Q: The target is a bacterial histidinol-phosphatase, with this sequence: MTSYHVHSRWSDGAATIEEIVREAERLGLEEIGISDHLVLYPYGSHIEWSMPVDRLGEYVDEVLAASRFARSARVRLGIEVDYLPETIESVRELLRPYPFDYVIGSVHFIDGFPVDEHRRYWDTLSPEMVNETWRGYYARVADMARSRVFDIAAHLDLPKKFGHSPTADLSEEVHAVLDAVAASDMAIEINTSGWHQPANEAYPAPWIIRAARSREVPIVITADAHNPKYLIRGYGDAHKLAREAGHTAVARYHLRKRLSVPI
The starting nanobody, numbered sequentially along its chain, is: EVQLQESGGGLVQAGGSLRLSCAASGRTFSIFHMGWFRQAPGKEREFVAEIIGGGVFTYYADSVKGRFTISRDNAKNTVYLQMNSLKPEDTAVYYCAASSRPLDEADYWGQGTQVTVSS

A: All structures and outcomes here are computed, and none has been tested by experiment.

Q: What does F29D do in the binder's CDR1?

A: It ranks better and becomes the baseline. The starting design has no reliable placement, whereas Asp29 now forms a backbone-to-backbone hydrogen bond with the target's His46. That bond needs no particular side chain, so it does not explain why aspartate helps.

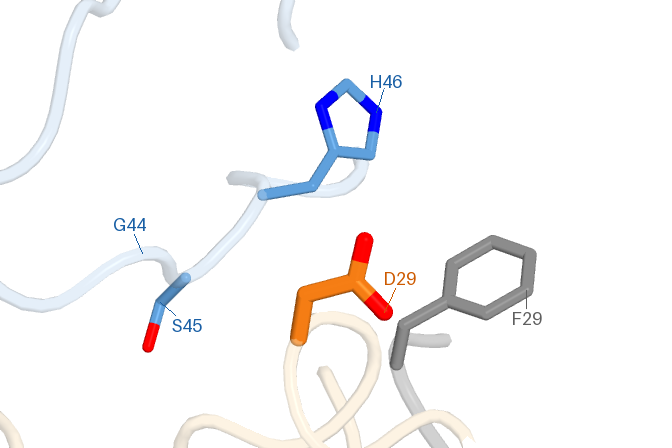
F29D beside target Gly44, Ser45 and His46, with the old side chain gray, the new one orange and target residues blue. These views use one predicted model apiece and draw its polar contacts as dashes; only those that persist from model to model count as bonds in the text.

Q: And L103I, in CDR3?

A: The ranking is about level, so Leu103 stays. Leucine grazes the target's Arg120, and isoleucine only brushes Arg120 and Tyr121, probably too lightly for its shape to matter here.

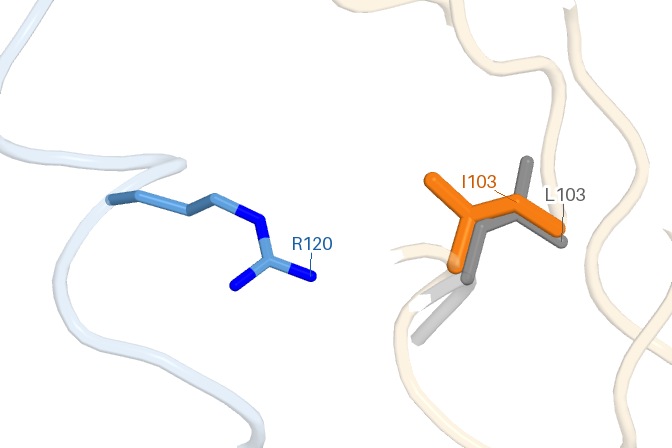
L103I beside target Arg120.

Q: What about I52V/L103F/D104Y, spanning CDR2 and CDR3?

A: This is a predicted loss, and the baseline stands. Binder Ile52 rests against the target's Pro114 and Tyr121, and binder Asp104 forms a salt bridge with Arg120. The variant shortens the first, neutralizes the second and enlarges residue 103. It cannot be placed reliably, and the cause is unresolved.

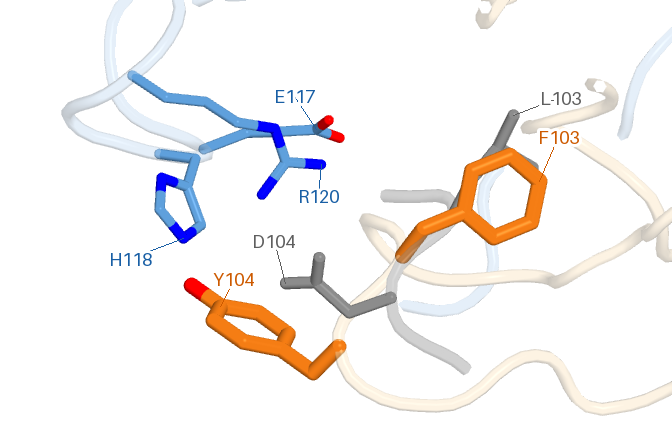
D104Y and L103F near target Glu117, His118 and Arg120.

Q: How does F32L/D104L fare?

A: Computed binding goes up, and both substitutions are kept. In CDR1, Leu32 retains phenylalanine's contacts with target Tyr41 and Ile47 but loses Phe109. Leu104 trades the salt bridge for packing against target His118 and Arg120, while binder Leu103 gains a backbone hydrogen bond to Arg120. Arginine's long side chain can accommodate nonpolar neighbors, which may explain why the charge is dispensable, though neither substitution is isolated.

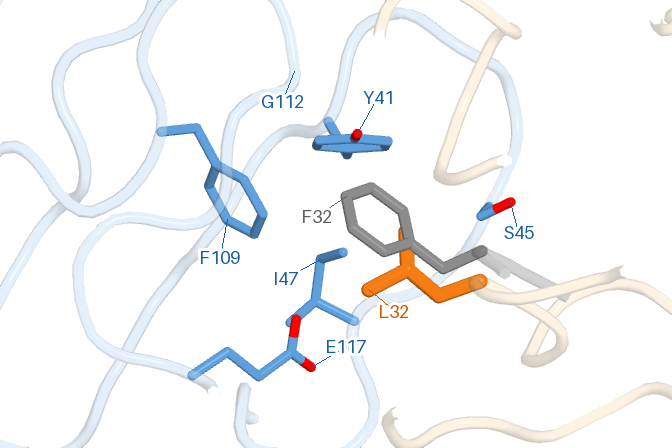
F32L with target Tyr41, Ile47 and Phe109.

Q: What follows from S100P/R101K/P102V in CDR3?

A: A predicted gain, making this the baseline. Pro100 loses serine's hydrogen bond to target Glu48 but still lies against it, and residue 101 remains peripheral. Val102 adds a backbone hydrogen bond to target Glu117 and nestles against His118, Arg120 and Tyr121. Unlike proline, valine has a backbone NH to donate, which may contribute. Binder Glu50 also gains a salt bridge with Arg120.

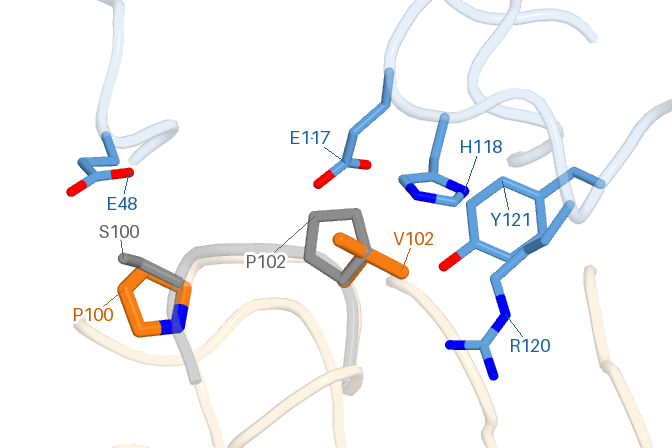
P102V and S100P with target Glu48, Glu117, His118, Arg120 and Tyr121.

Q: Suppose two earlier residues return, with L32F/V102P?

A: The variant ranks worse and is dropped. Phe32 regains the target's Phe109, but Pro102 loses the hydrogen bond to Glu117 and the packing with His118 and Arg120. This fits a preference for valine at 102, although position 32 could share responsibility.

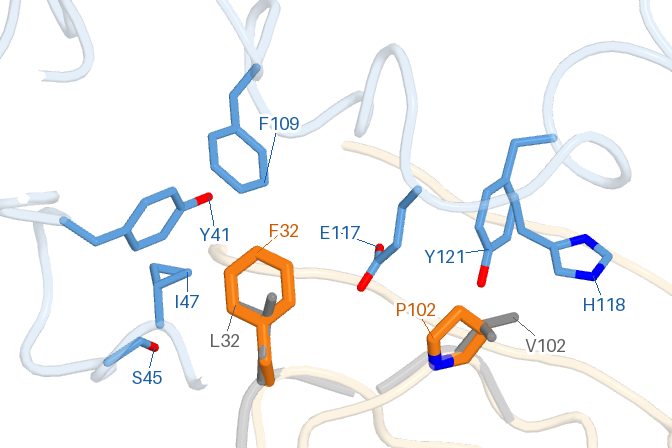
L32F and V102P with target Tyr41, Ile47, Phe109, Glu117, His118 and Tyr121.

Q: What happens with I31L/P100M/L103F?

A: Computed binding goes down sharply, so nothing is kept. In the baseline, Ile31 skims target Ser45, Pro100 lies against Glu48, and Leu103's backbone bonds to Arg120. The variant has no dependable placement. Losing proline's rigidity or adding bulk at 103 might disturb CDR3, but that is conjecture.

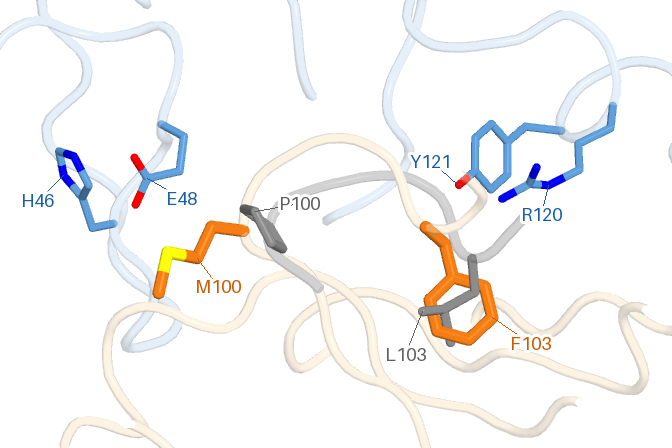
L103F and P100M near target His46, Glu48, Arg120 and Tyr121.

Q: How about I52L/K101R?

A: It ranks far worse and is discarded. Arg101 forms a salt bridge with target Glu48, which lysine only grazed, but binder Asp107 now sits near that same negative charge. Leu52 still meets target Pro114 and Tyr121, yet binder Phe57 loses both and Val56 loses Asp111. Charge repulsion and looser CDR2 packing may outweigh the new bridge.

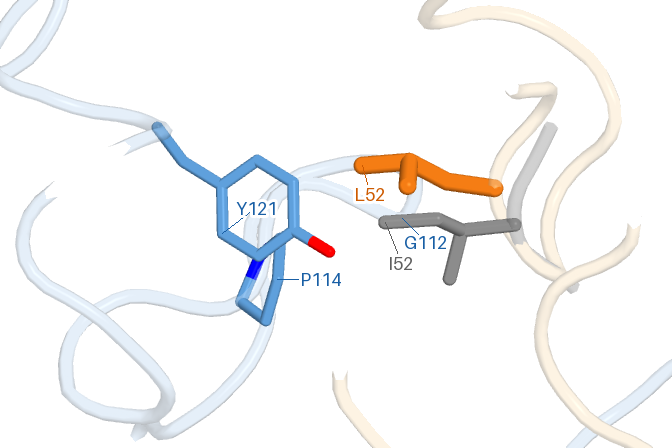
I52L with target Gly112, Pro114 and Tyr121.

Q: What does E50R/G54S do in CDR2?

A: It brings a large predicted loss, leaving the baseline unchanged. Binder Glu50 pairs with target Arg120 and hydrogen-bonds to Tyr121, while Gly54 only brushes Tyr41 and Tyr43. The variant finds no convincing position. Putting a positive charge opposite Arg120 is the likelier cause, though it is not tested alone.

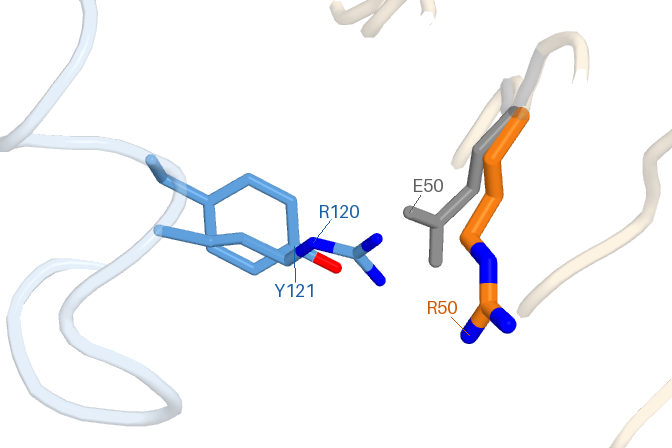
E50R, overlaid on the baseline's pose, with target Arg120 and Tyr121.

Q: And I52E/V56I, in the same loop?

A: Computed binding goes down steeply, and neither is retained. Glu52 hydrogen-bonds to target Tyr41 and contacts Gly112, abandoning Pro114 and Tyr121. Ile56 meets Asp111 just as valine does. Binder Val102 gains packing with Glu117, but it and Leu103 lose their contacts with Arg120. A carboxylate seems a poor replacement for isoleucine against those proline and tyrosine rings.

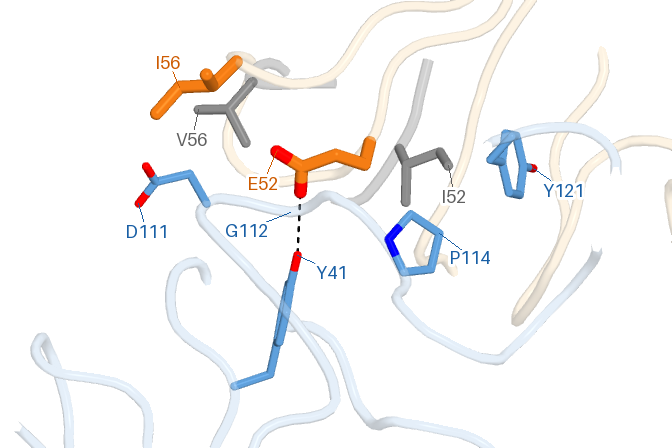
I52E and V56I with target Tyr41, Asp111, Pro114 and Tyr121.

Q: Where does K101R/L104F land?

A: It ranks far worse, so the baseline holds. Binder Lys101 sits loosely by target Glu48 and Glu117, and Leu104 rests on His118, but the variant cannot be positioned with confidence. Arg101 is present in earlier baselines, so any harm from it may depend on the surrounding loop. Phenylalanine could also be too bulky at 104.

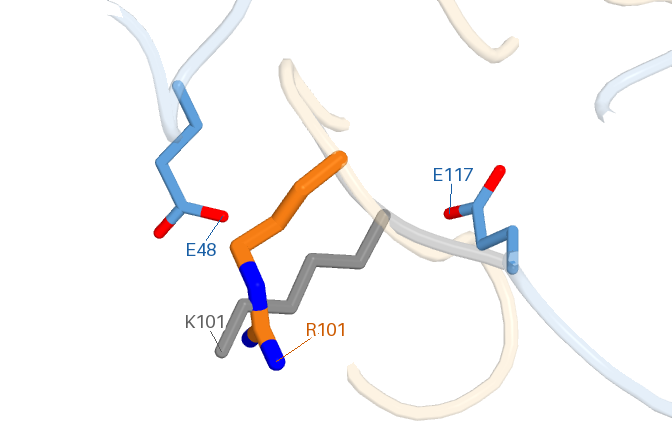
K101R, overlaid on the baseline's pose, with target Glu48 and Glu117.

Q: What comes of F57W/L103I?

A: A large predicted loss, and both are left behind. In CDR2, Phe57 lies across target Gly112, Phe113, Pro114 and Tyr121. Tryptophan hydrogen-bonds to the backbone of Ile110 and Asp111 but gives up Pro114 and Tyr121. Ile103 lacks the backbone bond to Arg120, and binder Val56 and Leu104 lose packing too. L103I alone is neutral on an earlier baseline, which points tentatively to the larger ring.

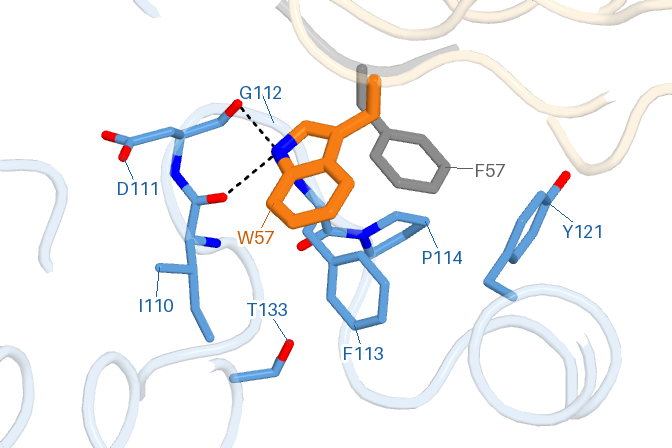
F57W with target Ile110, Asp111, Phe113, Pro114 and Tyr121.

Q: What about two serines, L32S/G54S?

A: Computed binding is roughly unchanged, and the baseline stays. Ser32 gives up leucine's packing with target Tyr41 and Ile47, while Ser54 settles against Tyr43 and hydrogen-bonds to its backbone. Binder Val56 shifts from Asp111 to Tyr43, and Ile52 loses Pro114. The gains and losses may cancel.

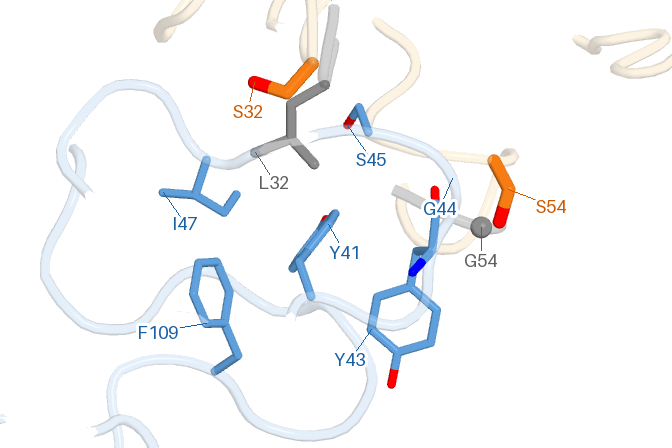
L32S and G54S with target Tyr41, Tyr43, Ser45 and Ile47.

Q: How does G53V/V56G turn out in CDR2?

A: It ranks better and becomes the baseline. Val53 makes a backbone hydrogen bond to target Tyr41, which glycine only skimmed, while Gly56 largely releases Asp111. Binder Leu32 now reaches target Phe109, His33 leans on Tyr121, and framework Lys65 hydrogen-bonds to Thr124, although Phe57 loses Pro114. Moving the flexible glycine may let the loop seat differently, but the credit belongs to the pair.

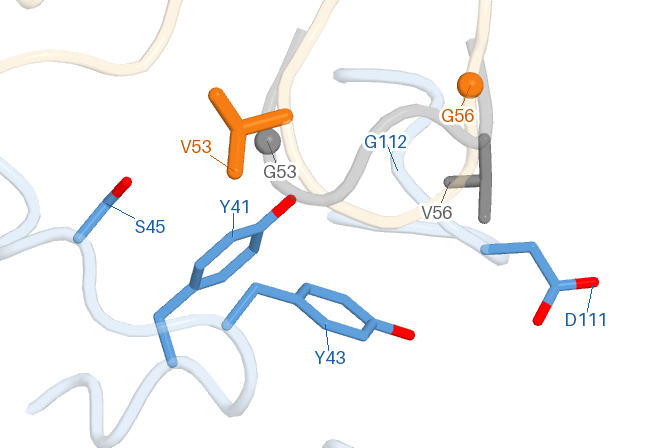
G53V and V56G with target Tyr41, Tyr43 and Asp111.

Q: And L32K/H33M/V53F?

A: It ranks far worse and is not kept. The variant has no trustworthy placement. Lysine brings charge to where Leu32 meets target Tyr41, Ile47 and Phe109. Methionine cannot reproduce His33's hydrogen bonds to target Glu117 and Tyr121, and phenylalanine may crowd Tyr41. Any of these could contribute.

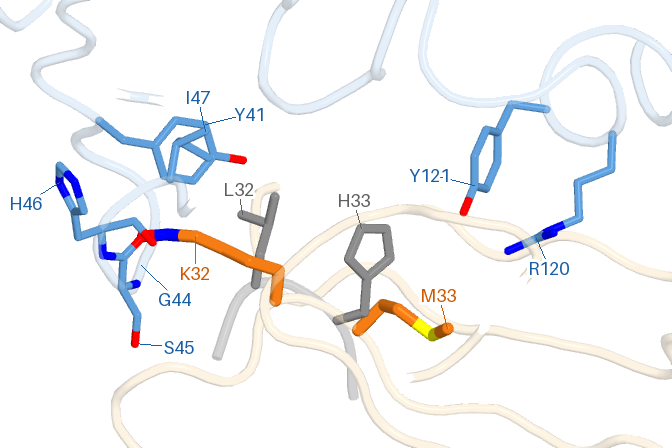
L32K and H33M near target Tyr41, Ile47 and Tyr121.

Q: Which design is best overall?

A: The one carrying F29D/F32L/G53V/V56G/S100P/R101K/P102V/D104L. It ranks far better than the start and has a confidently predicted interface. Its sequence is: EVQLQESGGGLVQAGGSLRLSCAASGRTDSILHMGWFRQAPGKEREFVAEIIVGGGFTYYADSVKGRFTISRDNAKNTVYLQMNSLKPEDTAVYYCAASPKVLLEADYWGQGTQVTVSS

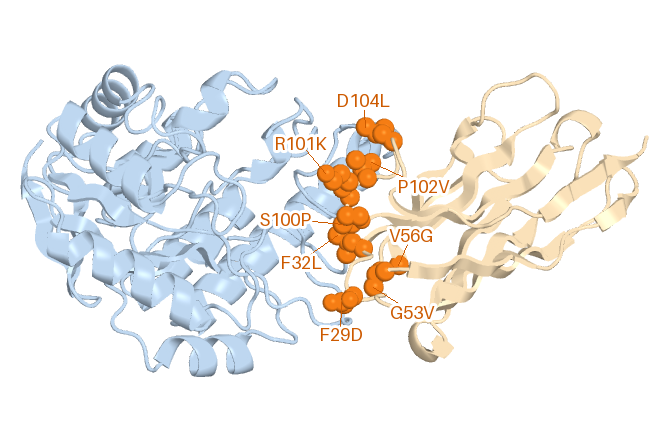
The final complex, with the target pale blue, the binder pale orange and side chains that differ from the start as orange spheres.

Q: What does this target want from a binder?

A: The predictions favor a binder gathered around the target's helical Arg120 and Tyr121. Binder Glu50 supplies a negative charge for Arg120 and, like His33, a hydrogen bond to Tyr121. Aromatic Phe47, Phe57 and Tyr59 and aliphatic Ile52, Val102 and Leu104 provide the surrounding packing.

On the target's loops, they favor binder Leu32 against Tyr41, Ile47 and Phe109, Pro100 against Glu48, and glycine at 56 paired with valine at 53. Backbone hydrogen bonds from binder positions 29, 31, 53 and 102 reach target His46, Ser45, Tyr41 and Glu117 respectively, so loop shape probably matters alongside side-chain chemistry.

They disfavor variants with a positive charge at binder position 50, charge at 32 or 52, proline at 102, or larger aromatics at 53, 57, 103 or 104. These warnings all come from combined substitutions, so each is provisional. An added salt bridge or hydrogen bond is no assurance of a predicted gain when nearby packing is lost.